The target was a bacterial RidA family protein.

Target sequence: MRIISTDKAPSAVGHYSQAIVSQGLVFVAGQLAIDPASGALVGDTIEEQVAQVMANLSAILQAAGSSLGQVVKATMFLADMSLFSRANAAYAAALGEHRPARSAVPVSSLPRGGMVEIEVIAEVTPHV

Starting nanobody, numbered sequentially along the chain: QVQLQESGGGLVQPGGSLRLSCAASGFTLSPALMSWVRQAPGEGREWVSTIVPKTGETYYADSVEGRFTIARDNVKNTLYLLMDSLKSDDTAVYYCARFAISSSGTLLRYWGQGTQVTVSS

Predicted complex (target, then binder):
Amino acid sequence: MRIISTDKAPSAVGHYSQAIVSQGLVFVAGQLAIDPASGALVGDTIEEQVAQVMANLSAILQAAGSSLGQVVKATMFLADMSLFSRANAAYAAALGEHRPARSAVPVSSLPRGGMVEIEVIAEVTPHV
Amino acid sequence: QVQLQESGGGLVQPGGSLRLSCAASGFTLSPALMSWVRQAPGEGREWVSTIVPKTGETYYADSVEGRFTIARDNVKNTLYLLMDSLKSDDTAVYYCARFAISSSGTLLRYWGQGTQVTVSS
Repeated sequence: MRIISTDKAPSAVGHYSQAIVSQGLVFVAGQLAIDPASGALVGDTIEEQVAQVMANLSAILQAAGSSLGQVVKATMFLADMSLFSRANAAYAAALGEHRPARSAVPVSSLPRGGMVEIEVIAEVTPHV
Repeated sequence: QVQLQESGGGLVQPGGSLRLSCAASGFTLSPALMSWVRQAPGEGREWVSTIVPKTGETYYADSVEGRFTIARDNVKNTLYLLMDSLKSDDTAVYYCARFAISSSGTLLRYWGQGTQVTVSS
């Protein structure tokens, strides 16, 4: 088991890690639209927040020896399902042709008043 | 130098129409998203509309859906907002915005200077 930490994504500010590598997979903690430099939630629209979330996921994946193109499962938590089509458009823009397995569900609230949180599981490039 | 410049604002009567333009220059990164946002006096910024350049998909705030249309011209590198059936509560400064992800994974946000729209009899 390998603990992942990078300053290019929001710091873990609680009892959790940014990501854990185990058995060739990386498990990434749910990401909010937090600017890693300021620690503040950013973005006035769902599209902006998803873009920041995807950037945070990408930074953590890269630190783990992975990439957005190696994501096998994504789970999207939305403050309201009316946001889904707009959130999906920004999510798809970040992934290009890659299509991981995905769930998208509404929740009653998200931390910091966020509109979206996304967690992923990805394959890690083996060390040989 | 990167620049976004809005134009096309003005004074219009209720029920009238305007077309806003946002010309982009100096950008080397393709935008992930392009948006219009407005701010009325003494209020926070309110999102109006977004277009995703890669797919052409468009999105609107409930307050403007059916009345406003976002469009772009890739050749002229220009974003438009066609505003019909204008109401007094559409009075605001309208900003265009462009969002991109840098090669290092940083969200870059660029704003124009704004153009005033006033809807008044």

All structures and binding effects were predicted by computation, and none was measured.

## Variant 1

The starting nanobody, which had no reliable placement on the target, received L33Y in CDR1, Y59K in CDR2 and F99K in CDR3. With these mutations, it was predicted to bind more loosely. The placement stayed uncertain, leaving no contacts to explain the result.

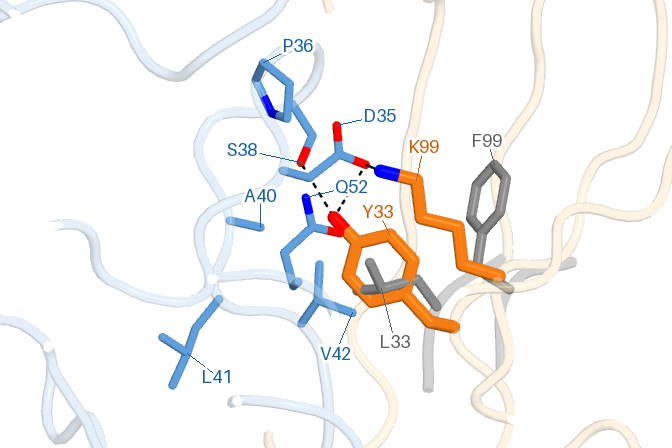
L33Y and F99K near target D35, L41, V42 and Q52, with the old binder overlaid on the new pose (old side chains gray, new orange, target residues blue). In every panel, a dashed line is a polar contact in that particular model; the description keeps to bonds found in a majority of the models.

## Variant 2

F99K was made alone in the starting design. It was a predicted loss for binding and was dropped. No dependable pose emerged, so any cost of replacing an aromatic ring with a charge could not be traced to contacts.

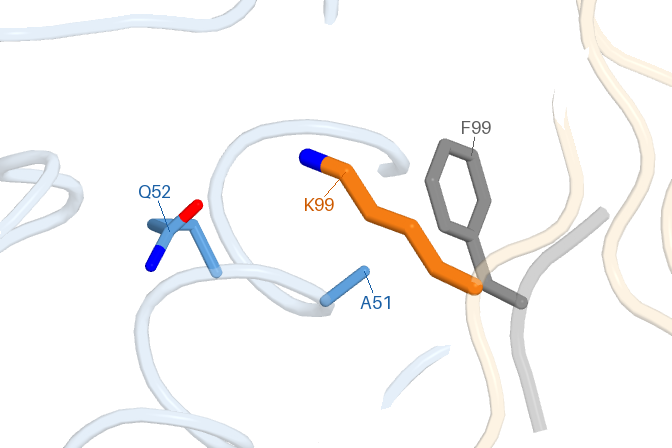
F99K near target A51 and Q52, with the old binder overlaid on the new pose.

## Variant 3

K54R in CDR2 was paired with G105P in CDR3, neither site having established contacts. Computed binding after the pair was reduced. The pose remained unresolved; proline may have restricted the loop, but its effect was not isolated.

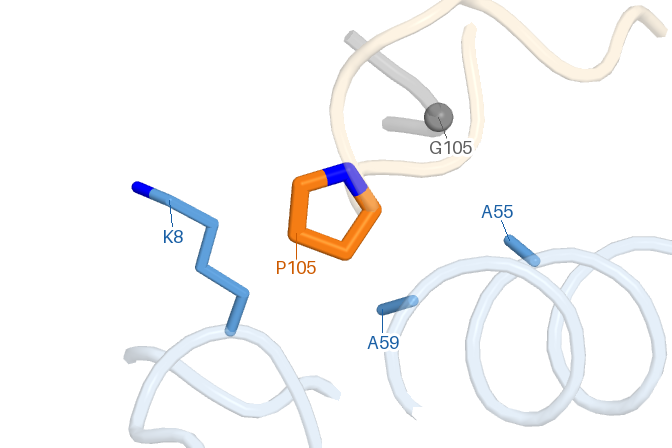
G105P near target K8, A55 and A59.

## Variant 4

L33Y and I101Y replaced two aliphatic side chains of the starting design with tyrosines. This binder was expected to hold the target more loosely. It also lacked a clear pose, so the cause stayed open.

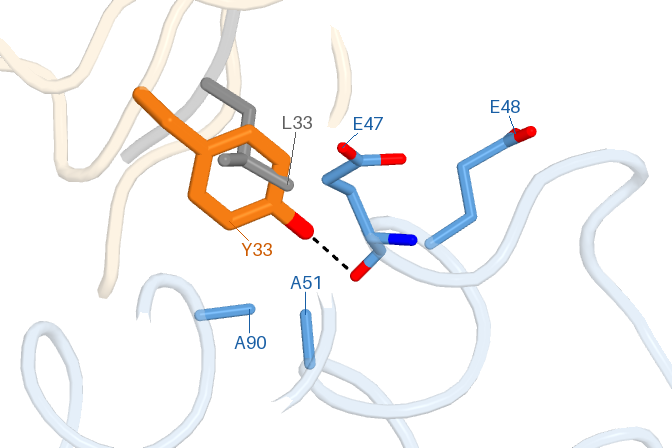
L33Y near target E47, E48, A51 and A90.

## Variant 5

T50L and Y59D added a hydrophobic side chain and a negative charge to CDR2, whose contacts were still unknown. The pair was a modelled loss for binding, again without a trustworthy placement. The starting design remained the current lead.

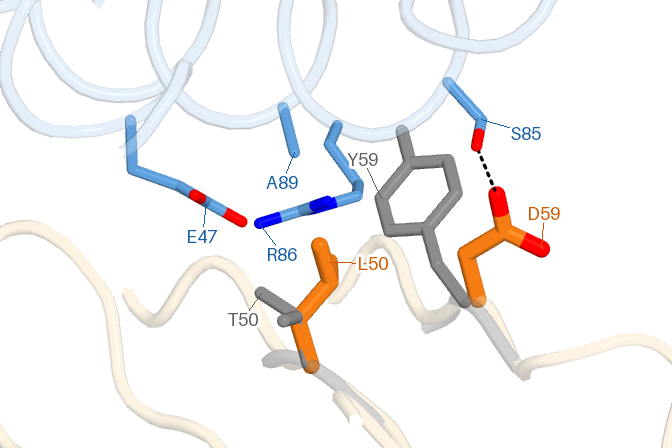
Y59D and T50L near target E47, S85, R86 and A89, with the old binder overlaid on the new pose.

## Variant 6

L33F and F99L swapped a leucine and a phenylalanine, neither with known partners, between CDR1 and CDR3. Predicted binding after the swap improved, and this variant became the current lead.

A defined pose appeared on the target's helices. Binder F33 lay against target E47, A90 and A93, while binder L99 met target E48 and A51. Alanines leave a helix surface shallow and nonpolar, which plausibly suited a flat ring with a leucine alongside. Neither mutation could be credited alone from this comparison.

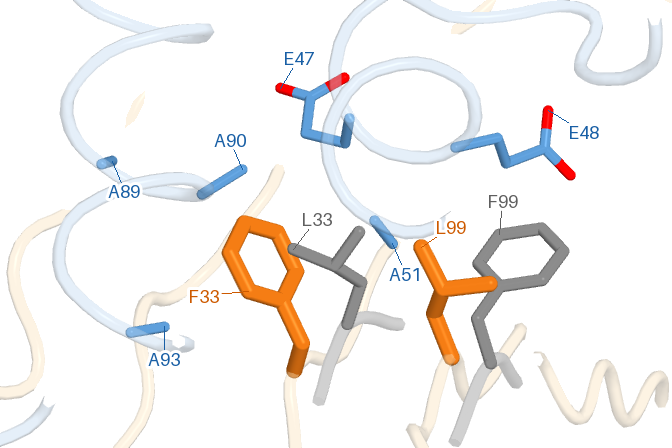
L33F and F99L near target E47, E48, A51, A89, A90 and A93.

## Variant 7

L29I, S104D and L107F came together. Binder L29 and S104 had no persistent contacts, while L107 rested on target A51 and Q52. The resulting binder was predicted to bind far more tightly, and all three mutations were carried forward.

The pose shifted, and binder F107 reached target A55 as well as A51 and Q52. Binder D104 formed a backbone hydrogen bond with target S58, while I29 still had no steady partner. Binder F33 gained target A89, binder T50 gained target E47, and binder I101 traded target A55 for A90; binder Y59 lost target A89. Broader coverage of the alanine-rich surface probably helped, though the mutations' shares were inseparable.

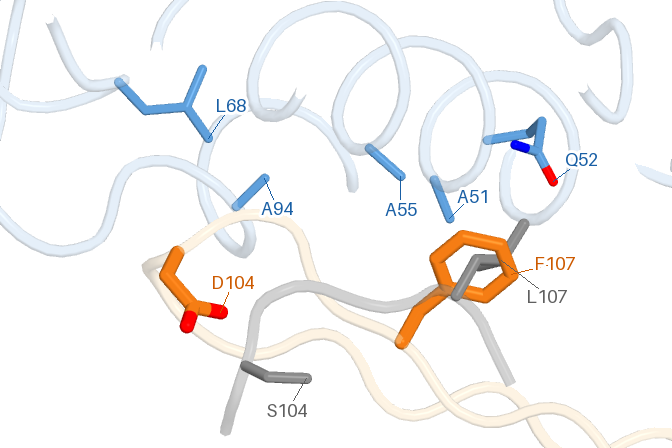
L107F and S104D near target A51, Q52, A55, L68 and A94, with the old binder overlaid on the new pose.

## Variant 8

The reversions L99F and F107L were combined with S103D. Binder L99 had contacted target E47, E48 and A51, and binder F107 target A51, Q52 and A55. Binder S103 had only grazed target L68 and A93 through G96. The set was a large predicted loss for binding and was discarded.

In an altered pose, binder F99 kept only target E48, and binder L107 missed target A55. Binder I101 lost target A51, A90 and A93. A backbone hydrogen bond between binder D103 and target Q62 apparently could not offset the lost packing.

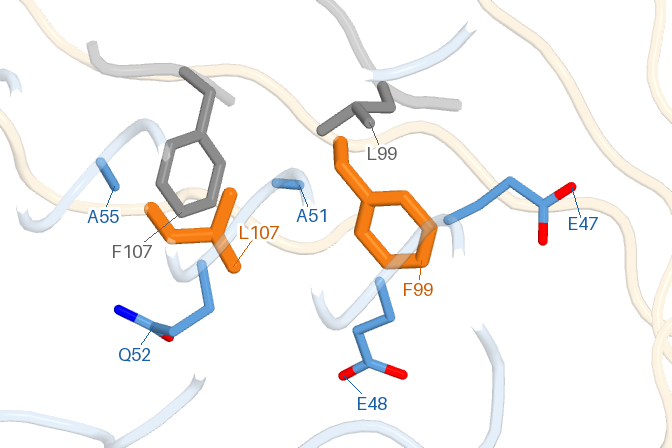
F107L and L99F near target E47, E48, A51, Q52 and A55, with the old binder overlaid on the new pose.

## Variant 9

F33Y altered the ring covering target E47, A89, A90 and A93, while F107N removed the one on target A51, Q52 and A55. Modelled binding after these mutations fell sharply, and the current lead stood. No reliable pose survived. Either polar group might have been costly to bury against alanine methyl groups, which offer no hydrogen bonds.

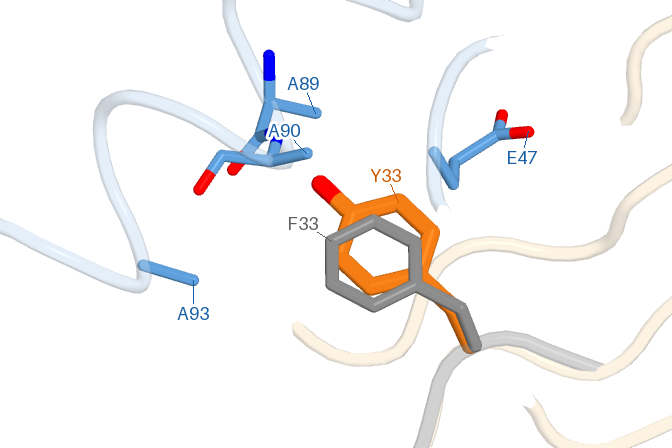
F33Y near target E47, A89, A90 and A93, with the variant overlaid on the earlier pose.

## Variant 10

L99F, S103N and F107Y changed the binder's two residues flanking target A51 and its lightly touching S103. This variant was predicted to bind much more loosely and was set aside.

The binder moved, and its Y107 lay on target V42 and E48, hydrogen bonding to the latter. Binder F99 kept the leucine's partners, and N103 had no steady contact. Binder I101 gained target A55 but lost A90 and A93, and binder F33 lost target A89. Leaving those alanines probably outweighed a new salt bridge from binder R109 to target D44.

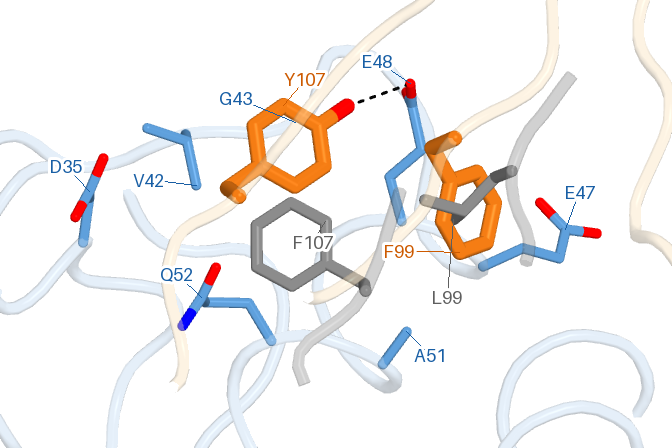
F107Y and L99F near target V42, E47, E48, A51 and Q52, with the old binder overlaid on the new pose.

## Variant 11

F33V, Y59T and S102R were applied together. Binder F33 had covered the patch around target A90, binder Y59 had leaned on target S85 and R86, and binder S102 had brushed target A93 and A94. The trio was a large computed loss for binding and was not kept. The pose became uncertain, perhaps because two rings were removed or because arginine fitted poorly beside the alanines.

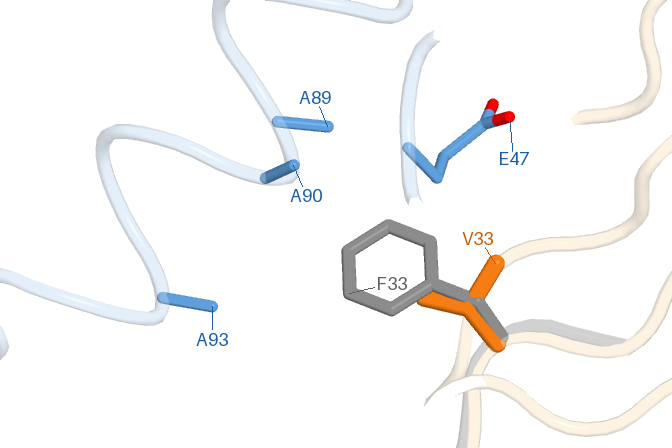
F33V near target E47, A89, A90 and A93, with the variant overlaid on the earlier pose.

## Variant 12

R109H changed a single CDR3 residue that had lain against target E48. Predicted binding afterward was greatly reduced, so arginine stayed. Binder H109 hydrogen bonded to target E48, but histidine is shorter and mostly neutral, and likely complemented this acidic region less well.

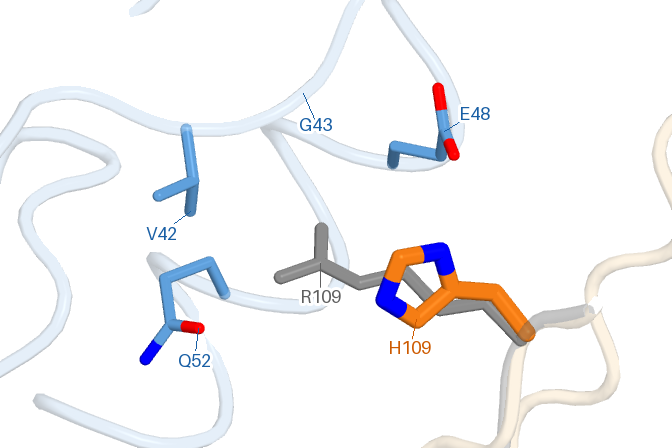
R109H near target V42, G43, E48 and Q52.

## Variant 13

F33L alone removed the ring that sat on target E47, A89, A90 and A93. With leucine restored, the binder was expected to bind far more loosely, and its F33 was retained.

Binder L33 touched only target A90. As the pose shifted, binder L99 and I101 lost target A51, and I101 also lost target A90. Binder T50 gained a hydrogen bond to target E47, and binder V52 and P53 reached target A89 and A93, respectively. The ring therefore seemed both to cover its own patch and to keep CDR3 seated.

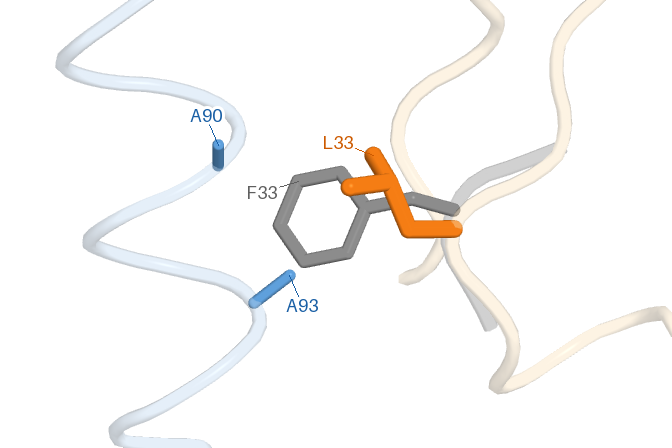
F33L near target A90 and A93, with the old binder overlaid on the new pose.

## Variant 14

L108S replaced a CDR3 leucine that made no lasting target contact. It was a predicted gain for binding and joined the current lead. Serine made no lasting contact either, so contacts did not explain the gain; an effect on loop conformation was one possibility.

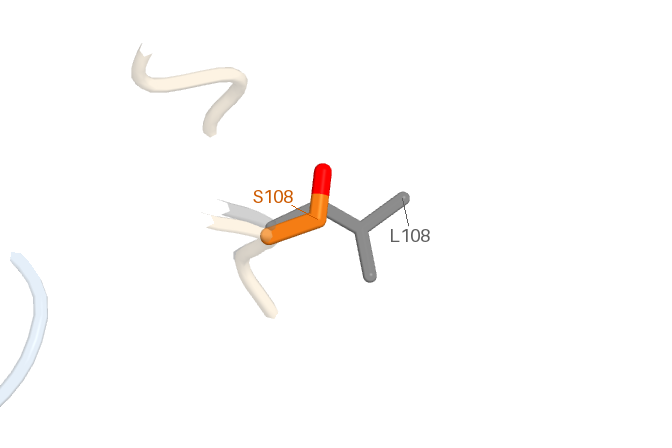
L108S, with no target residue close enough to be drawn.

## Variant 15

F33Y, Y59E and G105F spanned all three CDRs. Binder F33 had occupied its patch around target A90, and binder Y59 had met target S85 and R86. Binder G105 had skimmed target A51, M54, A55, L68 and A94. Computed binding after these mutations dropped steeply, and none was kept.

The placement was no longer dependable. The added hydroxyl, the new charge or crowding at the former glycine could each have contributed.

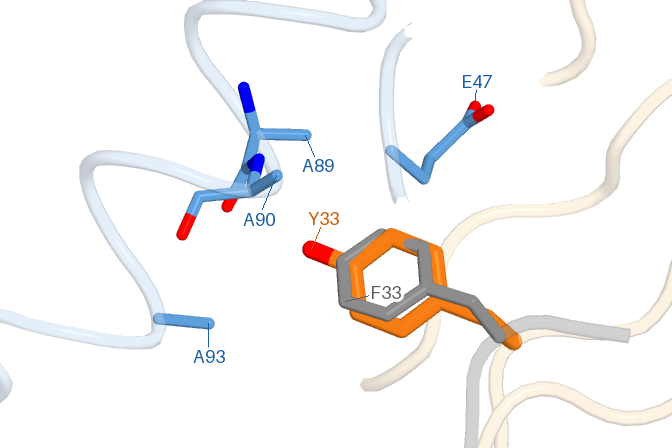
F33Y near target E47, A89, A90 and A93.

## Variant 16

G105I was paired with R109S. In the current lead, binder G105 sat lightly against the target, and binder R109 formed salt bridges with target D44 and E48. The mutated binder was predicted to bind far more loosely and was dropped.

Binder I105 pressed against target M54, A55 and L68, and binder S109 touched and hydrogen bonded to target E48, but the salt bridges vanished. Binder L99 lost target A51, and binder D104 and W111 lost their hydrogen bonds to target S58 and E48, respectively. The missing charge probably mattered, as with R109H, and isoleucine may also have displaced the loop.

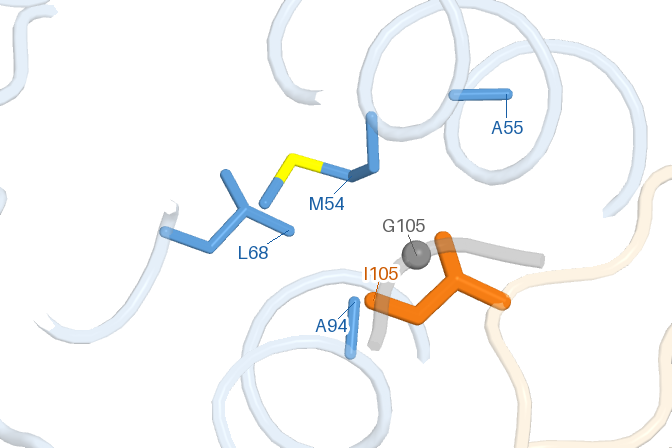
G105I near target M54, A55, L68 and A94.

## Final design

Variant 14 was the best overall, carrying L29I, L33F, F99L, S104D, L107F and L108S. It had a confidently modelled interface and was predicted to bind far better than the start.

Final sequence: QVQLQESGGGLVQPGGSLRLSCAASGFTISPAFMSWVRQAPGEGREWVSTIVPKTGETYYADSVEGRFTIARDNVKNTLYLLMDSLKSDDTAVYYCARLAISSDGTFSRYWGQGTQVTVSS

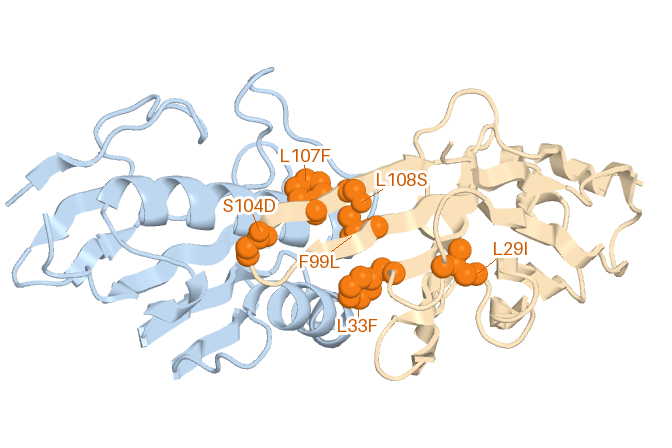
The final complex, with the target pale blue, the binder pale orange and side chains differing from the start as orange spheres.

The predictions favored nonpolar coverage of the target's alanine-rich helices. Phenylalanine at binder position 33, over target A89, A90 and A93, had direct support from a single mutation. Aliphatic L99 and I101 and aromatic F107 in the binder extended that coverage around target A51, though their contributions were not isolated.

At the acidic edge formed by target D44 and E48, the models preferred a long, positive arginine at binder position 109, accompanied by framework R45 and W111. Binder W47 and Y59 supplied aromatic packing on target R86, binder T50 met target E47, and binder D104 made a backbone hydrogen bond with target S58. Away from the contacts, serine was favored over leucine at binder position 108.

The predictions argued against shrinking binder F33 or replacing R109. With less certainty, since the mutations came in combinations, they also disfavored polar groups at binder positions 33 and 107, losing the ring at 59, and adding bulk at 105.